# Fitting an antibody to ribosomal protein uL14

The target is uL14, a protein of the large ribosomal subunit from Nautilia profundicola. The site combines hydrophobic patches on its strands with lysine-rich loops.

Target sequence: MIQPFTRLKVADNSGAKEIMCIKVLGGSKRRYASVGDIIVASVKKALPNGKIKKGQVVKAVIVRTKKEVQRENGSLIRFDDNAAVIIDAKKEPIGTRIFGPIAREVRYEGFQKITSLAPEVL

Starting antibody Fv: VH: QVQLVQSGAEVKKPGASVKVSCKAFGYTFLDYAIHWVRQAPGQGLEWVGWIYPDEGIINYAQKFQGRVTMTRDTSISTAYMELSRLRSDDTAVYYCAREDDDAFYFDIWGQGTMVTVSS VL: DIQMTQSPSSVSASVGDRVTIACRASESNFGWFNWYQQRPGKAPQLLIYAADDLHSGVPSRFSGSGSGTDFTLTINSLQPEDFATYYCQQSGYIPYTFGGGTKLEIK

All structures and binding effects described here are computed predictions, not laboratory measurements. HC and LC denote the binder's heavy and light chains, each numbered sequentially.

## LC F30L/I94Y

Problem: What follows from shrinking an aromatic residue in CDR-L1 and adding one in CDR-L3?

Solution: The mutant ranks about level with the start, which remains the running best. LC Leu30 loses packing against target Lys51, Ile52 and Asp88 but keeps the backbone hydrogen bond to Ala89. LC Tyr94 trades a hydrogen bond to target Gln56 for packing against Gln56 and Val57.

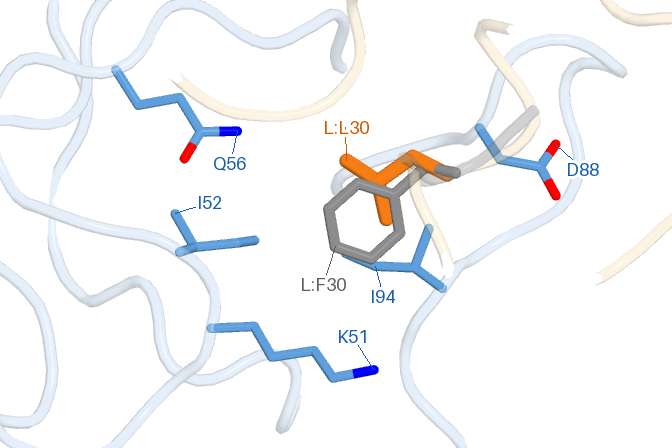
LC F30L near target Lys51, Ile52 and Asp88, with the old side chain gray, the new orange and target residues blue. Dashes in these pictures mark polar contacts in a single prediction; the text follows the consensus of the predictions, so the two can differ.

## HC D54E/F104W, LC F30V/A50H

Problem: How does the design respond to enlarging three CDR residues and shrinking LC Phe30?

Solution: It becomes a far poorer predicted binder. HC Phe104 originally rests on target Val40, Val57, Val58 and Lys59, where tryptophan may be too bulky. The mutant cannot be placed reliably, however, so no new contacts identify a cause.

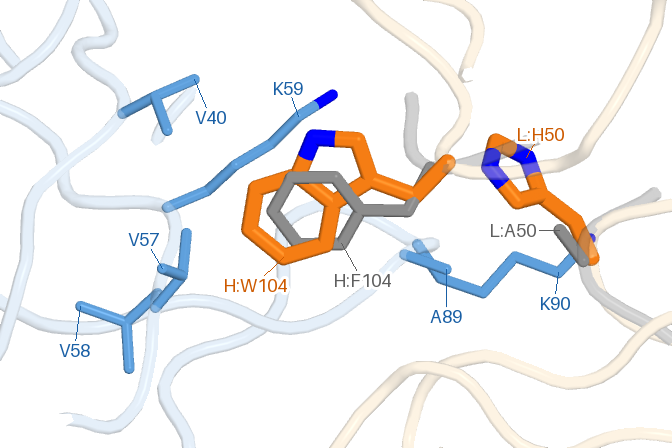
HC F104W and LC A50H with target Val40, Val57, Lys59 and Lys90.

## HC W50I/D102L

Problem: Can aliphatic side chains replace a CDR-H2 tryptophan and a CDR-H3 aspartate?

Solution: The predicted effect is neutral, and the edits are dropped. HC Ile50 loses touch with target Ile22. HC Leu102 gives up the salt bridge to target Lys91 while its backbone still bonds to Lys59, suggesting that the lost contacts are dispensable.

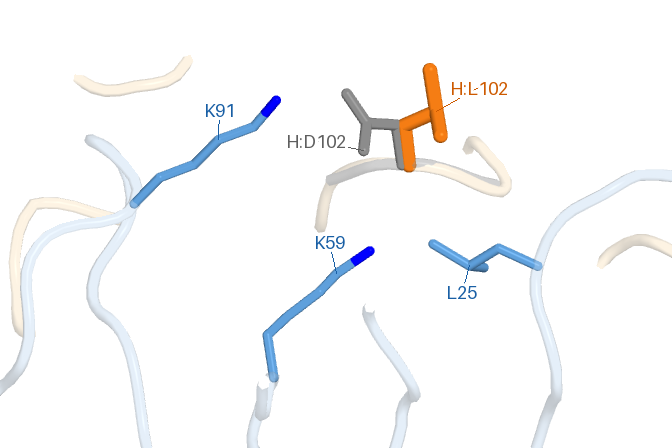
HC D102L beside target Lys59 and Lys91.

## HC Y105E, LC F30N/Y93N

Problem: What happens when three CDR aromatics become smaller and polar?

Solution: The ranking hardly moves, so the start stays. LC Asn30 preserves the backbone bond to target Ala89, which needs no ring. LC Asn93 loses a hydrogen bond to target Lys51 but still meets Gln56. HC position 105 makes no lasting contact either way.

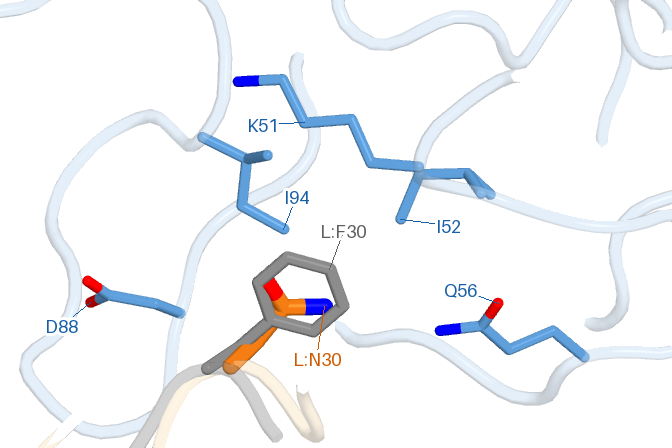
LC F30N near target Lys51, Ile52 and Ile94.

## HC Y32E/F104Q, LC Y93Q

Problem: How do polar replacements fare at these aromatics in CDR-H1, CDR-H3 and CDR-L3?

Solution: The modelled interface deteriorates. HC Glu32 gains a salt bridge to target Lys23, and LC Gln93 swaps its bond to target Lys51 for packing against Lys53. HC Gln104 abandons the target's valine patch, a plausible cause because an amide covers hydrophobic surface poorly.

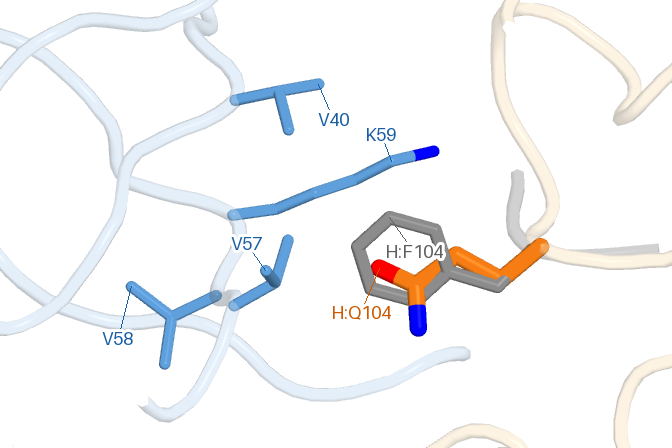
HC F104Q with target Val40, Val57, Val58 and Lys59.

## HC E55Y, LC F30Y

Problem: What do tyrosines do in CDR-H2 and CDR-L1?

Solution: This mutant ranks better and becomes the running best. HC Tyr55 lies against target Pro4 and Phe5, as glutamate did, and a ring probably suits those nonpolar neighbors more than a charge. LC Tyr30 retains target Asp88, Ala89 and Ile94 but releases Lys51 and Ile52. Neither edit can be credited alone.

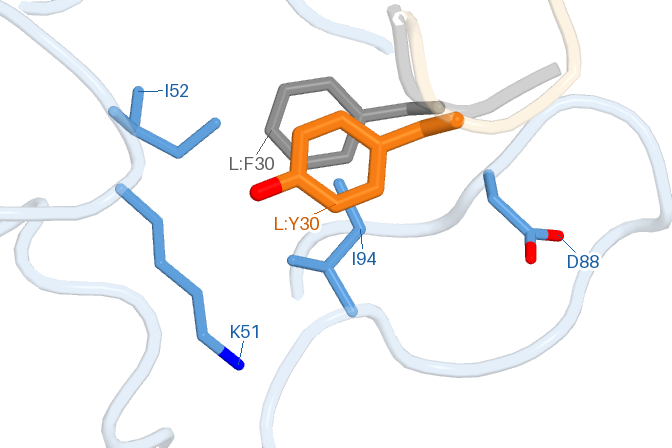
LC F30Y among target Lys51, Ile52, Asp88 and Ile94.

## HC I57M, LC W32L/D53E

Problem: What results from removing a CDR-L1 ring while lengthening side chains in CDR-H2 and CDR-L2?

Solution: The calculation strongly disfavors it. HC Met57 adds contact with target Pro4, and LC Glu53 keeps the salt bridge to target Lys90. LC Leu32 loses the tryptophan's packing against target Lys59 and Asp88, and LC Ala50 loses its bond to target Lys90. A broad ring may be needed at LC position 32.

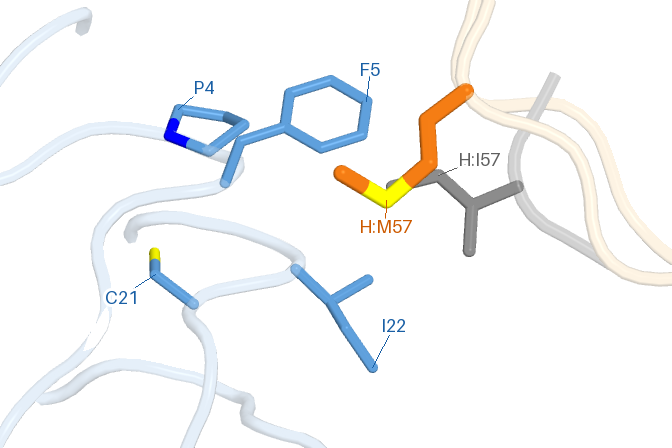
HC I57M beside target Pro4, Phe5 and Ile22.

## HC D54E, LC W32Y/F33L/I94L

Problem: What if LC Trp32 becomes tyrosine, alongside three conservative edits?

Solution: Predicted binding is essentially unchanged, and nothing carries forward. LC Tyr32 hydrogen-bonds to the backbone of target Ile87 and Asp88 but leaves Lys59. LC Leu94 keeps the bond to target Gln56, while HC Glu54 and LC Leu33 lack stable contacts. Lost CDR-H2 packing may offset the new bonds.

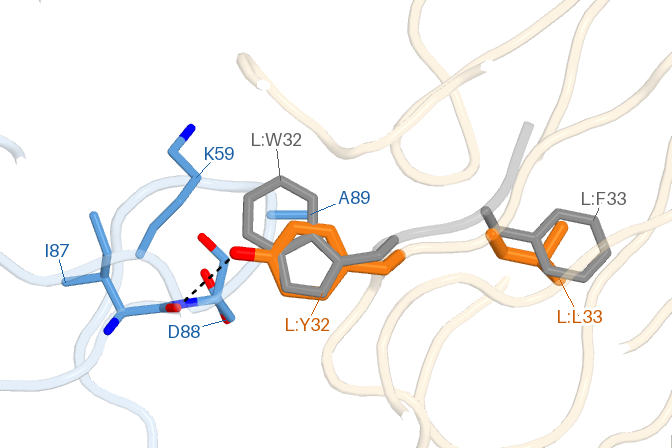
LC W32Y/F33L with target Lys59, Ile87 and Asp88.

## HC D54E/I58T, LC Y30N/W32Y

Problem: How does that tyrosine fare with a nearby asparagine and two CDR-H2 edits?

Solution: The mutant roughly ties with the running best, which stays. LC Tyr32 makes its new bonds while retaining target Lys59, and LC Asn30 preserves the existing contacts. HC Glu54 pairs with target Arg31, and HC Thr58 stays off the interface. Other CDR-H2 contacts with target Phe5, Ile22 and Lys23 disappear, perhaps cancelling the gains.

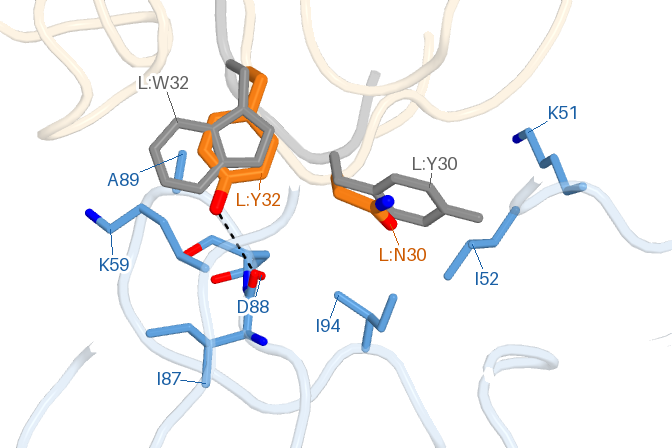
LC Y30N/W32Y near target Lys59, Ile87, Asp88 and Ile94.

## HC F106L, LC W32Y/I94L

Problem: What about pairing LC Tyr32 with leucines in CDR-H3 and CDR-L3?

Solution: The predicted effect is positive, and all three edits join the running best. LC Tyr32 retains the tryptophan's packing and adds hydrogen bonds to the backbone of target Ile87 and Asp88. LC Leu94 matches isoleucine's contacts, and HC position 106 remains out of contact. The hydroxyl plausibly helps, though earlier ties suggest that context matters.

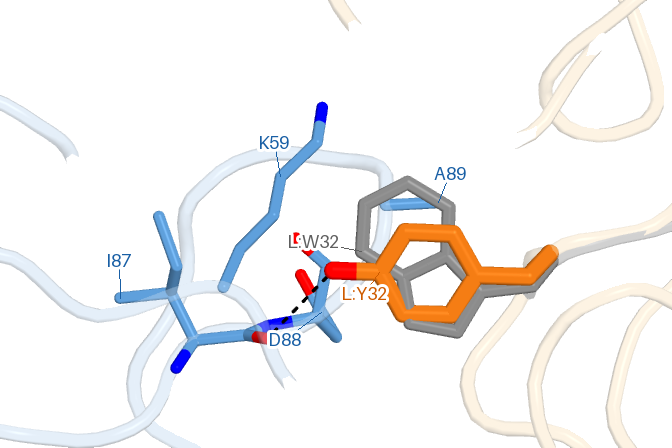
LC W32Y with target Lys59, Ile87, Asp88 and Ala89.

## HC I57L, LC Y93N

Problem: Does it matter if a CDR-H2 isoleucine becomes leucine and a CDR-L3 tyrosine shrinks?

Solution: The calculation shows no clear preference, so the running best stands. HC Leu57 keeps target Ile22 but loses Phe5. LC Asn93 meets target Gln56 as tyrosine did, suggesting that the ring is unnecessary.

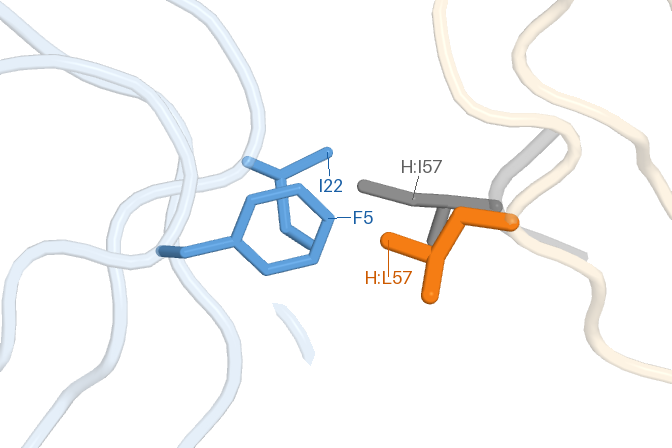
HC I57L beside target Phe5 and Ile22.

## HC I57L/D100N, LC F33L/Y93N

Problem: What if that pair comes with LC Leu33 and an amide replacing HC Asp100 in CDR-H3?

Solution: The mutant ranks worse. HC Leu57 and LC Asn93 maintain the existing packing, and LC Leu33 has no target partner. HC Asp100 grazes target Lys23, whereas asparagine does not, and HC Asp102 loses a salt bridge to target Lys59. Removing negative charge near these lysines may be costly.

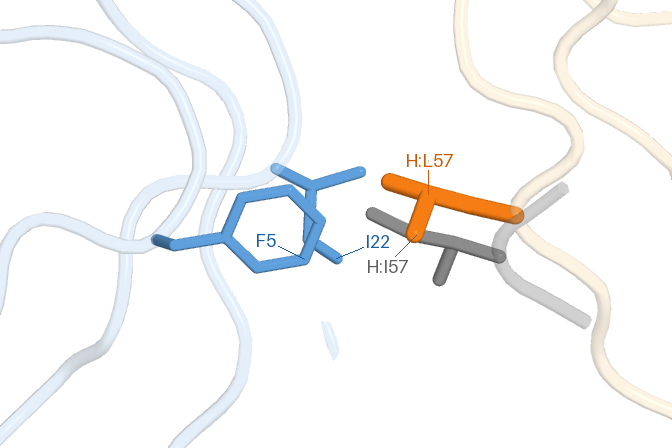
HC I57L with target Phe5 and Ile22.

## HC I57H/F104L, LC Y32W/D53E

Problem: How does restoring LC Trp32 combine with a CDR-H2 histidine, a CDR-H3 leucine and a longer CDR-L2 acid?

Solution: The modelled interface deteriorates sharply. HC Leu104 loses target Val57 and Val58 and only brushes Lys59, again suggesting that phenylalanine fits best. HC His57 loses target Phe5, and LC Trp32 forfeits the tyrosine's hydrogen bonds. LC Glu53 still pairs with target Lys90. Several edits may share the blame.

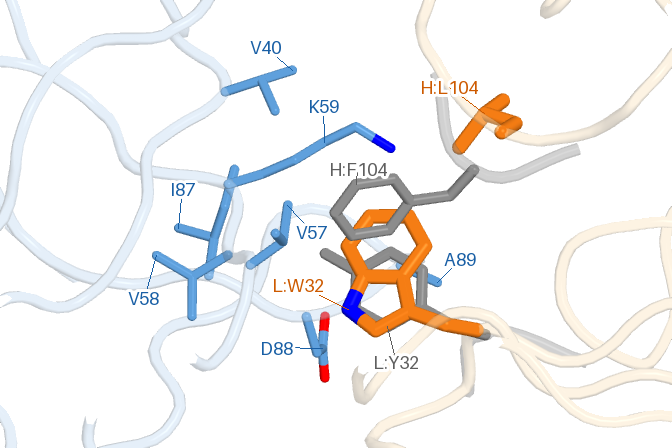
LC Y32W and HC F104L with target Val57, Val58, Lys59 and Asp88.

## HC I57L/E99L, LC F33L/Y93N

Problem: What if HC I57L and LC F33L/Y93N instead accompany leucine at HC Glu99 in CDR-H3?

Solution: The mutant is a better predicted binder and becomes the running best. HC Leu57 keeps target Phe5 and Ile22, and LC Asn93 keeps target Gln56. HC position 99 and LC position 33 make no lasting contact before or after. Choosing E99L instead of D100N reverses the outcome, but the contacts do not explain why: both mutants lose the salt bridge to target Lys59. An effect on loop shape is possible.

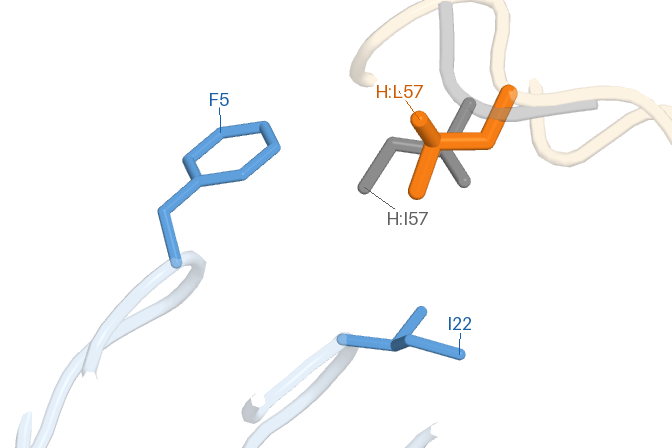
HC I57L near target Phe5 and Ile22.

## What this target wants

The overall best design carries HC E55Y/I57L/E99L/F106L and LC F30Y/W32Y/F33L/Y93N/I94L. It ranks far better than the start, with a confidently predicted interface.

Final sequence: VH: QVQLVQSGAEVKKPGASVKVSCKAFGYTFLDYAIHWVRQAPGQGLEWVGWIYPDYGLINYAQKFQGRVTMTRDTSISTAYMELSRLRSDDTAVYYCARLDDDAFYLDIWGQGTMVTVSS VL: DIQMTQSPSSVSASVGDRVTIACRASESNYGYLNWYQQRPGKAPQLLIYAADDLHSGVPSRFSGSGSGTDFTLTINSLQPEDFATYYCQQSGNLPYTFGGGTKLEIK

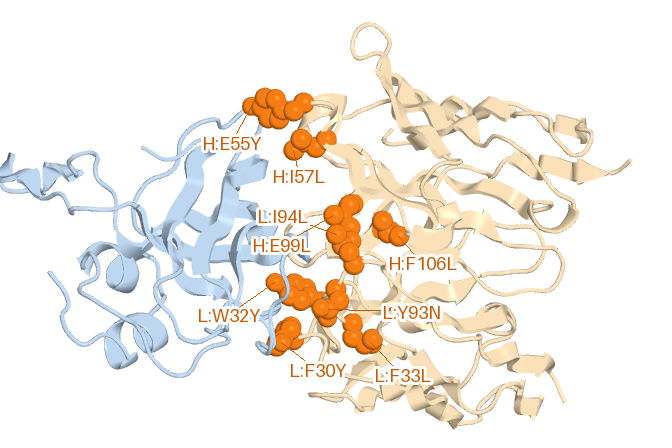
The final complex, with the target pale blue, the binder pale orange and side chains that differ from the start as orange spheres.

The predictions favor hydrophobic cover for the target's nonpolar patches: HC Phe104 on the valines, and HC Tyr55 with an aliphatic HC residue 57 around target Pro4, Phe5 and Ile22. They favor an aromatic at LC position 32, where tyrosine also bonds to the target's backbone. LC positions 30 and 93 tolerate smaller side chains.

Acids complement the basic surroundings, with LC Asp52 and Asp53 meeting target Lys90, HC Asp54 meeting target Arg31, and HC Asp101 meeting target Lys23. The predictions argue against replacing HC Phe104, and against HC D100N, LC W32L and LC D53E, although each appears only alongside other edits.